Engineer: The target is an MmcQ/YjbR family DNA-binding protein.

Target sequence: MATLDDLRRTAERMPGSEERSTTGGAAWFVRGKPYAWECHPWPSVPADMREVIAAELVVGVKVADQVDALALVEMMPDVFLRTTTPWGEPKVAFRMAGIDDDHLIELVTEAWRMQAPKYLRREFDGEDG

Starting minibinder: MSDEERAERLADLFREFLYDEGSYEAFEELMDDIEDDPDLEELIDFLGIVEVDRAQGMSAEEVSEHYRDSIEEAFDLLRRVLRRQRRRR

A model of the two together, with the target as the first chain:
Amino acid sequence: MATLDDLRRTAERMPGSEERSTTGGAAWFVRGKPYAWECHPWPSVPADMREVIAAELVVGVKVADQVDALALVEMMPDVFLRTTTPWGEPKVAFRMAGIDDDHLIELVTEAWRMQAPKYLRREFDGEDG
Amino acid sequence: MSDEERAERLADLFREFLYDEGSYEAFEELMDDIEDDPDLEELIDFLGIVEVDRAQGMSAEEVSEHYRDSIEEAFDLLRRVLRRQRRRR
């Protein structure tokens, strides 16, 4: 079971990452662009998803393309939810109670990398080698 | 493309991003030549907040209602940014 603190610790390692409060909860940005967020049960979210989101911590992240998101949902349907909306860039949502820590780190890191400018990606890569 | 055509194009892409299934990528591509600008940073911050709300499932109608005055200010910011960038060129 991953916690919000686990997510925060992961995001703190990302150069230029900023946590902000949004109407729907915490979200994480790099240079003003979001890469991860707490999901919120907005009225336009499908009812079955709203029930899960209202009952437990669900997090969304950006992914490289929608095929990747669909594969996660099909492979691990107990952890990953379909996207709350078709609007915008590819993304996936997941239950924090169901995801293991290494997978959380991987998803958050890749989402940050997609949004981060080159100089921040070089900073991250230089520290890790 | 003239600065006014660029501004109109950006305003259209901004509306598509906020209200439709528009692409932020197209908006970003048009913004590539813009240097650091405090008004641009403020615009990007606003767009990021709206992007989270939309990604969480907030509808375009909810965005329009919630951010009406802020959206008008964002368009004013965009126009100011584009006027400054024209002078640089």
């Amino acid at each position: 079971m991953a916690t919000l603190d686990d997510l925060r610790r992961t995001a703190e390692r990302m150069p230029g990452s900023e946590e902000r409060s949004t109407t729907g909860g915490a979200a994480w940005f790099v240079r003003g662009k979001p890469y991860a967020w707490e999901c919120h049960p907005w009225p336009s979210v499908p009812a079955d998803m709203r029930e899960v989101i209202a009952a437990e911590l669900v997090v969304g992240v950006k992914v490289a393309d929608q095929v990747d998101a669909l594969a996660l949902v099909e492979m691990m349907p107990d952890v990953f939810l379909r996207t709350t909306t078709p609007w915008g860039e590819p993304k996936v949502a997941f239950r924090m109670a169901g995801i293991d820590d290494d997978h959380l780190i991987e998803l958050v890191t890749e989402a940050w990398r997609m949004q981060a400018p080159k100089y921040l990606r070089r900073e991250f890569d230089g520290e890790d080698g | 493309m003239s600065d006014e055509e660029r501004a109109e194009r950006l305003a259209d892409l901004f509306r598509e991003f906020l209200y439709d299934e528009g692409s932020y990528e197209a908006f970003e591509e048009l913004m590539d030549d813009i240097e650091d600008d405090p008004d641009l940073e403020e615009l990007i911050d606003f767009l990021g907040i709206v992007e989270v709300d939309r990604a969480q499932g907030m509808s375009a109608e909810e965005v329009s209602e919630h951010y009406r005055d802020s959206i008008e200010e964002a368009f004013d910011l965009l126009r100011r940014v584009l006027r400054r960038q024209r002078r640089r060129r």

Analyst: Every structure and outcome here reflects how a prediction model sees the interface, rather than a laboratory measurement.

Engineer: What does p.Tyr24Leu/p.Glu51Leu do to the binder?

Analyst: It ranks lower than the start, which remains the running best. In binder helix 3, Glu51 forms a salt bridge with target Lys62 and rests against Pro34 and Trp87; leucine keeps only Pro34. In helix 2, position 24 trades target Lys33 for Glu89. Reduced contact with Trp87 may matter, but neither substitution can be singled out.

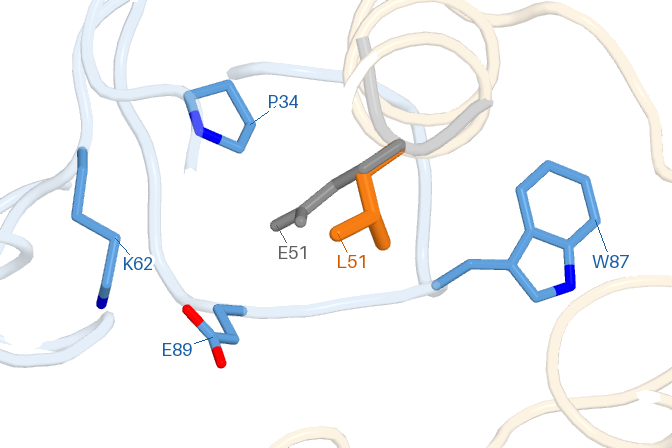
Binder p.Glu51Leu, with the old side chain gray, the new one orange, and target Pro34, Lys62, Trp87 and Glu89 blue. Here and below, any dashes link polar atoms that lie close in one sampled model; a bond that most other predictions lack is treated as absent in the text.

Engineer: And p.Glu51Gly/p.Tyr67His?

Analyst: The ranking is about the same, so the start stays. Gly51 has no stable target contact, while position 67 in helix 4 only grazes target Thr23 either way. The bridge to Lys62 therefore seems dispensable, and its loss alone is unlikely to explain the previous step.

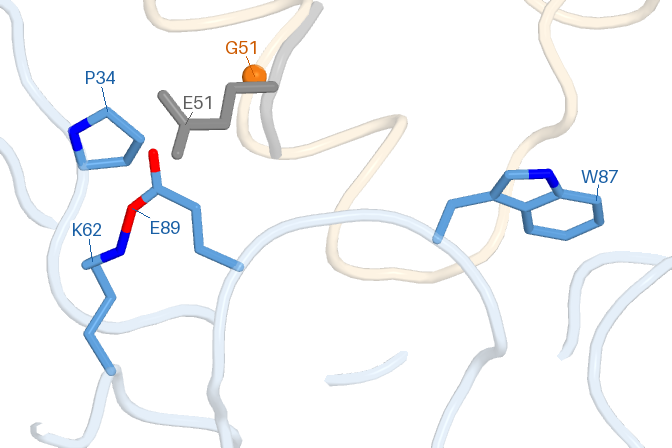
Binder p.Glu51Gly with target Pro34, Lys62, Trp87 and Glu89.

Engineer: How about p.Asp45Ser/p.Arg54Tyr, both in helix 3?

Analyst: It ranks roughly level and is not carried forward. Binder Asp45's salt bridge to target Arg20 gives way to a backbone hydrogen bond. Tyr54 lies against target Trp87 as arginine did, suggesting that either large side chain can cover the indole ring.

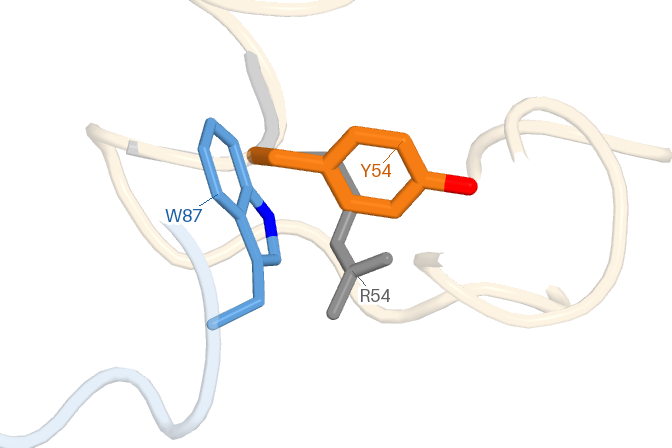
Binder p.Arg54Tyr beside target Trp87.

Engineer: What comes of p.Ser23Gly/p.Met58Ala?

Analyst: The modelled interface improves greatly, making this the running best. Both positions are in binder loops. Gly23 brushes target Trp87, where serine had no stable contact, and Ala58 keeps methionine's contact with target Trp42. Binder Tyr24 moves from target Lys33 onto Trp87 and Gly88, and binder Glu35 replaces Glu28 in bridging to Lys33. Glycine's backbone freedom may let Tyr24 settle there, though the credit belongs to the pair.

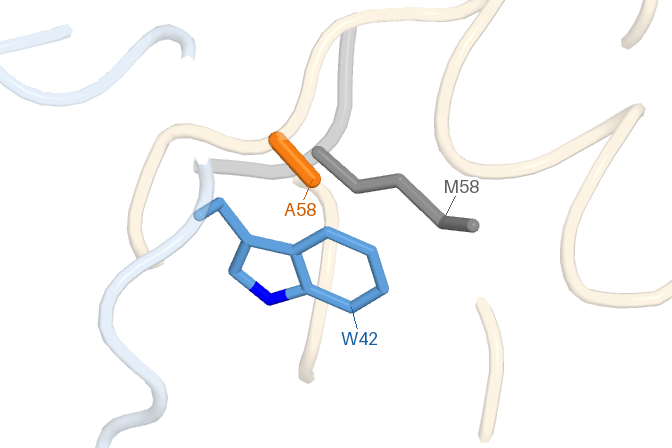
Binder p.Met58Ala beside target Trp42.

Engineer: From there, what about p.Ile44Val/p.Glu51Arg?

Analyst: The calculation disfavors it, and the running best stands. Position 44 in helix 3 only skims target Gly32 with either residue. Arg51 pairs with target Glu89, relieving a like-charge approach, but gives up Lys62 and Trp87. Binder Phe17 and Tyr24 also leave Trp87, which may outweigh the new charge pair.

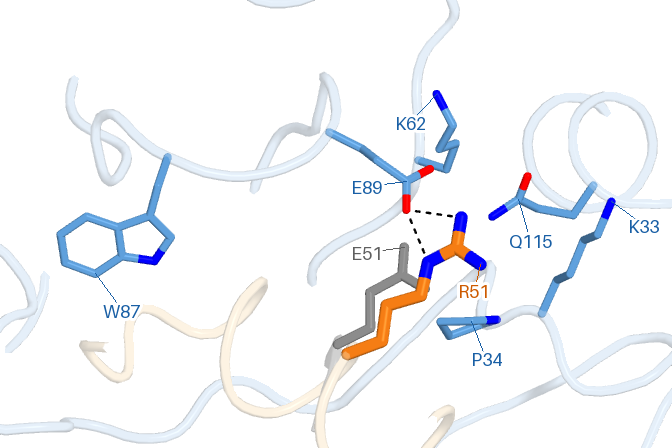
Binder p.Glu51Arg with target Pro34, Lys62, Trp87 and Glu89 among its neighbors.

Engineer: How does p.Glu8Ala/p.His66Ala fare?

Analyst: There is no appreciable change, and neither substitution is kept. Position 8 in helix 1 has no lasting target contact before or after. In helix 4, Ala66 loses histidine's hydrogen bond to target Thr23 but still meets Trp42, so that bond appears optional.

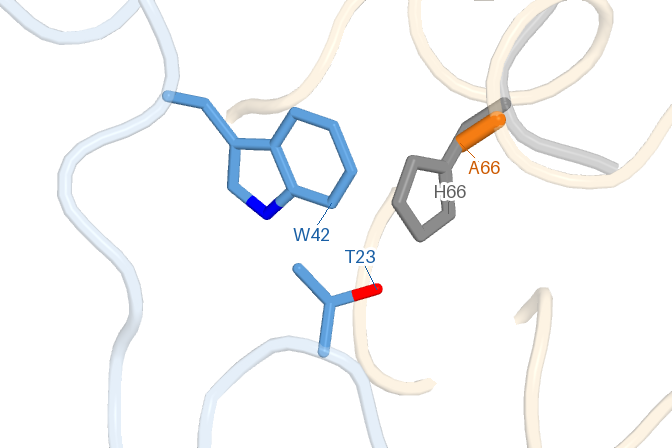
Binder p.His66Ala with target Thr23 and Trp42.

Engineer: And p.Ala11Leu/p.Asp20Ser?

Analyst: That ranks higher and becomes the running best. Neither position 11 in helix 1 nor loop position 20 holds a target contact on either side of this step. However, binder Gly22 gains a backbone hydrogen bond to target Trp87. Leucine might fill space within the binder, or serine might reshape the loop; the contacts cannot distinguish these possibilities.

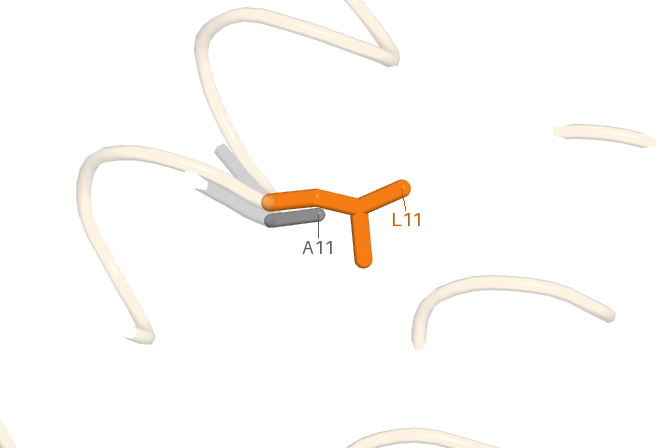
Binder p.Ala11Leu, with no target residue near enough to draw.

Engineer: What happens with p.Asp45Leu/p.Ala58Tyr?

Analyst: It is a far poorer predicted binder and is dropped. Leu45 touches target Arg20 and Phe29 but cannot form aspartate's salt bridge. Tyr58 reaches target Thr23 as well as Trp42, while binder Glu62 loses Trp42 and Pro43. The ring may crowd this patch, and the missing charge may add to the cost.

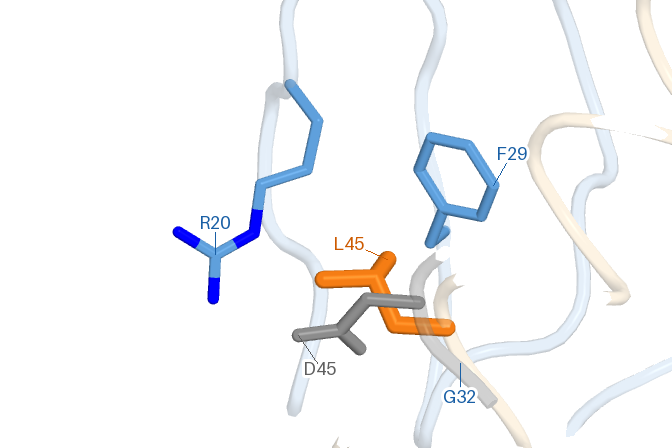
Binder p.Asp45Leu with target Arg20, Phe29 and Gly32.

Engineer: What about p.Asp45Gln/p.Ala55Tyr?

Analyst: The modelled interface deteriorates sharply, so the running best stays. Gln45 remains against target Arg20 without the salt bridge. In helix 3, Ala55 nestles among target Trp37, Trp87 and Lys91; tyrosine adds Pro34, Lys62 and Gly88. Meanwhile binder Gly22 and Tyr24 lose their hydrogen bonds to target Trp87 and Glu89. The added bulk plausibly makes its contacts at their expense.

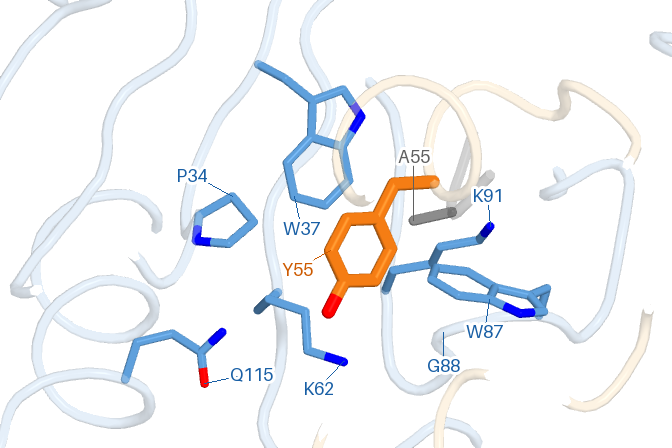
Binder p.Ala55Tyr amid target residues including Trp37, Trp87 and Lys91.

Engineer: And p.Gly22Phe/p.Asp45Gln?

Analyst: This ranks far lower and is set aside. Phe22 loses glycine's backbone hydrogen bond to target Trp87 and finds no stable partner, while binder Phe17 and Tyr24 come off that tryptophan. Gln45 hydrogen-bonds to target Arg20 in place of the salt bridge. The loop may need glycine's flexibility, but Gln45 appears in both this decline and the preceding one, so it may contribute.

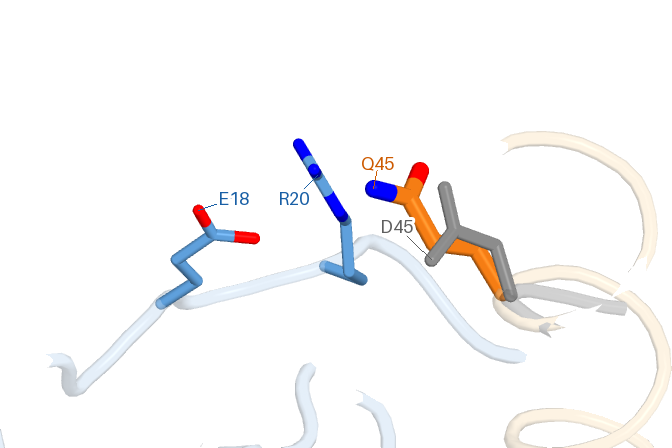
Binder p.Asp45Gln with target Glu18 and Arg20.

Engineer: How does p.Met31Glu/p.Arg54Ala compare?

Analyst: It is strongly disfavored by the calculation and is not kept. In helix 2, Met31 only grazes target Lys33, whereas glutamate bridges to target Arg31. Ala54 still touches target Trp87, but the binder shifts position, and its Phe17, Gly22 and Tyr24 all lose that residue. The new charge pair could draw the binder aside, or alanine could give the ring too little support.

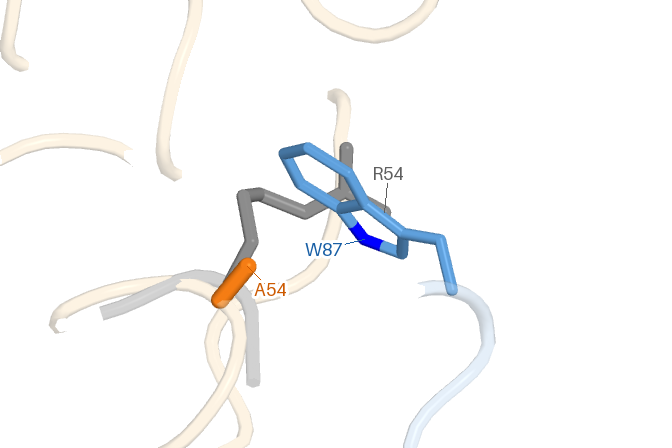
Binder p.Arg54Ala beside target Trp87.

Engineer: What does p.Tyr24Trp/p.Ser59Lys give?

Analyst: A much poorer predicted binder, leaving the running best unchanged. Tyr24 lies against target Trp87 and Gly88 and hydrogen-bonds to Glu89; tryptophan retains only Trp87. Binder Gly22 also loses its hydrogen bond. Loop residue Lys59 meets target Ser44 more fully than serine did. Tyrosine's size and hydroxyl probably suit this target loop, though the step does not isolate them.

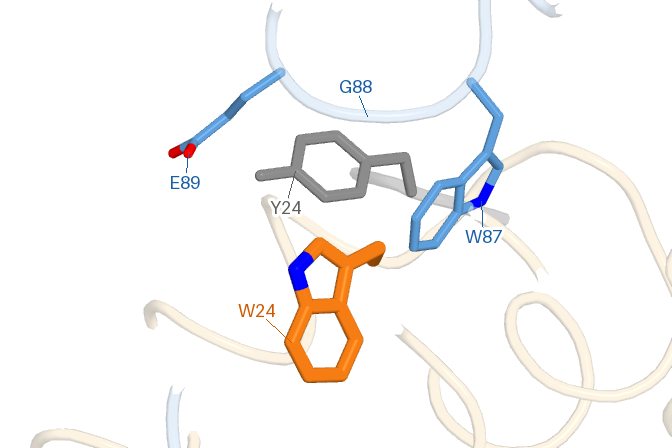
Binder p.Tyr24Trp with target Trp87, Gly88 and Glu89.

Engineer: What about the loop substitutions p.Glu21His/p.Ala58Ser?

Analyst: They rank much lower, and both are dropped. His21 leans on target Trp87, which glutamate only brushed, while binder Phe17, Gly22 and Tyr24 lose it. Histidine may displace those partners. Ser58 keeps alanine's contact with target Trp42, although a polar hydroxyl may suit that ring less well.

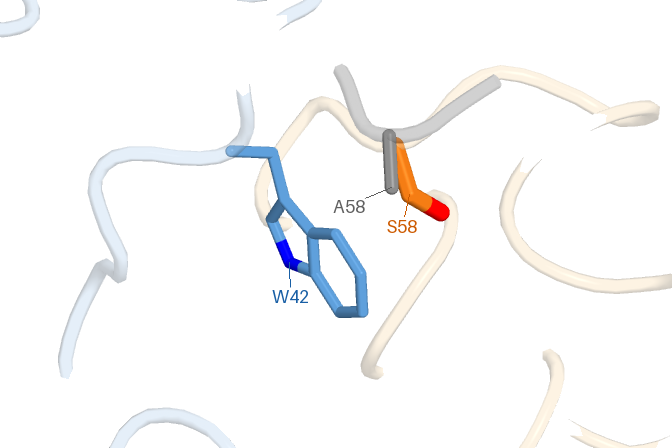
Binder p.Ala58Ser beside target Trp42.

Engineer: And p.Glu51Arg/p.Asp53Ala, in helix 3?

Analyst: The modelled interface deteriorates greatly, so neither is carried forward. Arg51 again swaps target Lys62 for Glu89 and leaves Trp87, as do binder Phe17, Gly22 and Tyr24. Ala53 touches target Trp42 as aspartate did. Both Arg51 variants disturb the Trp87 contacts, which casts suspicion on arginine, although each includes another substitution.

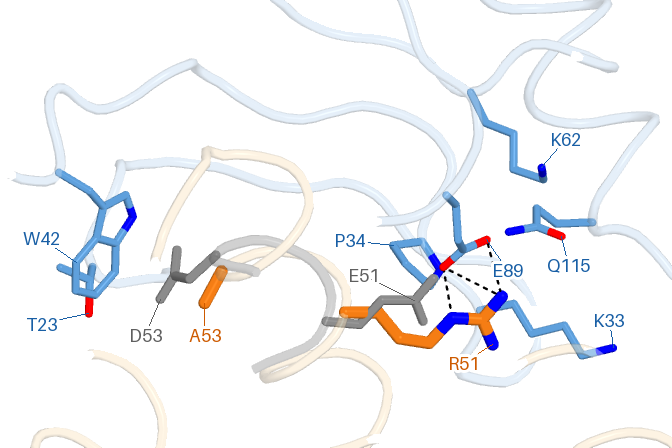
Binder p.Glu51Arg/p.Asp53Ala with target residues including Pro34, Trp42, Lys62 and Glu89.

Engineer: How does p.Phe14Leu/p.Phe27Tyr fare?

Analyst: It is favored by the calculation and becomes the running best. Position 14 in helix 1 remains without a stable target contact. Tyr27 in helix 2 lightly meets target Gly32, Lys33 and Pro34, where phenylalanine had no lasting partner. Binder Met31 settles against Lys33, and Glu51 now hydrogen-bonds to target Trp87 instead of resting on it. Binder Gly22 loses its bond to Trp87, so that bond is apparently not essential. These mixed changes do not clearly explain the gain.

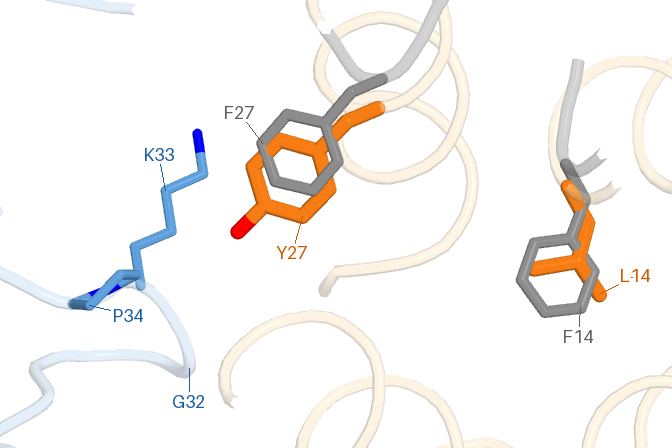
Binder p.Phe14Leu/p.Phe27Tyr with target Gly32, Lys33 and Pro34.

Engineer: What about p.Asp45Glu/p.His66Tyr?

Analyst: It is essentially a tie, and the running best stays. Glu45 preserves the salt bridge to target Arg20, suggesting that either acid serves. Tyr66 keeps target Trp42 and rests against Thr23 without histidine's hydrogen bond, consistent with the earlier tolerance of alanine.

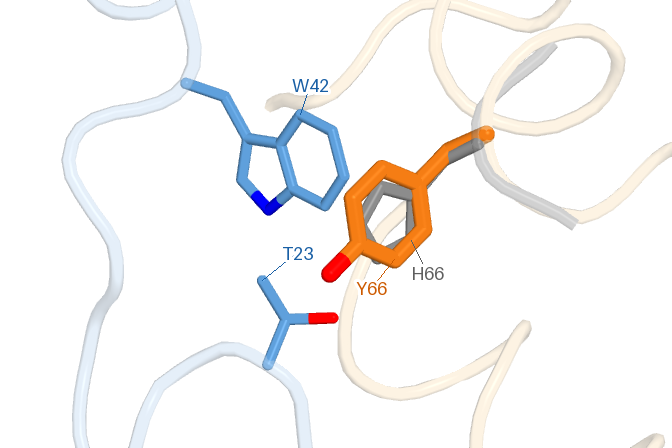
Binder p.His66Tyr with target Thr23 and Trp42.

Engineer: Which design ranks highest overall?

Analyst: The one carrying p.Ala11Leu/p.Phe14Leu/p.Asp20Ser/p.Ser23Gly/p.Phe27Tyr/p.Met58Ala. It ranks far higher than the start, and its interface is predicted with confidence.

Its sequence is: MSDEERAERLLDLLREFLYSEGGYEAYEELMDDIEDDPDLEELIDFLGIVEVDRAQGASAEEVSEHYRDSIEEAFDLLRRVLRRQRRRR

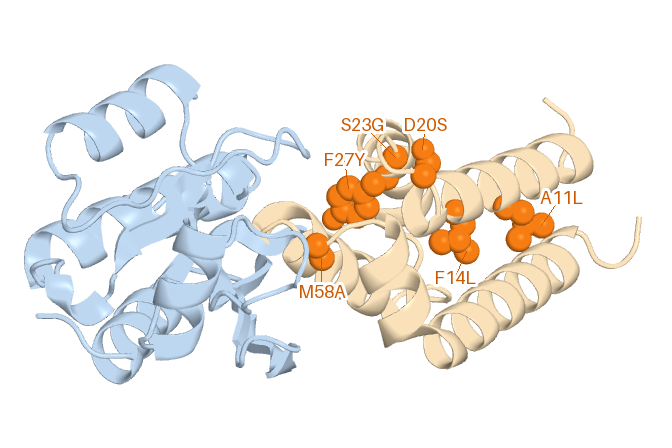
The whole final complex, with the target pale blue, the binder pale orange and side chains that differ from the start as orange spheres.

Engineer: What does this target want from a binder?

Analyst: The predictions favor coverage of its tryptophans. Binder helix 3 carries the center: nonpolar Val52 meets target Ala27, Phe29, Pro34 and Trp37, small Ala55 fits against Trp37 and Lys91, and Gln56 spans Trp37 and Trp42 while hydrogen-bonding to the His40 backbone. Val52 and Gln56 are never varied, so their importance is inferred from contacts alone.

Around target Trp87, the favored binder offers aromatic Phe17 and Tyr24, glycines at 22 and 23, and a large side chain at 54. Near target Trp42, it has a small nonpolar residue at 58, alongside Asp53, Glu62 and a tolerant position 66. An acid at binder position 45 complements target Arg20, though serine is tolerated in one pairing. Binder Leu11, Leu14, Ser20 and Tyr27 accompany gains despite little direct contact.

The predictions argue against bulk at binder positions 22, 55 and 58, replacing Tyr24, and leucine or arginine at 51. They also disfavor His21 with Ser58, and Glu31 with Ala54. All these preferences come from paired substitutions, so each is tentative. The recurring pattern is that a new salt bridge or a larger ring does not make up for pulling binder Phe17 and Tyr24 away from target Trp87.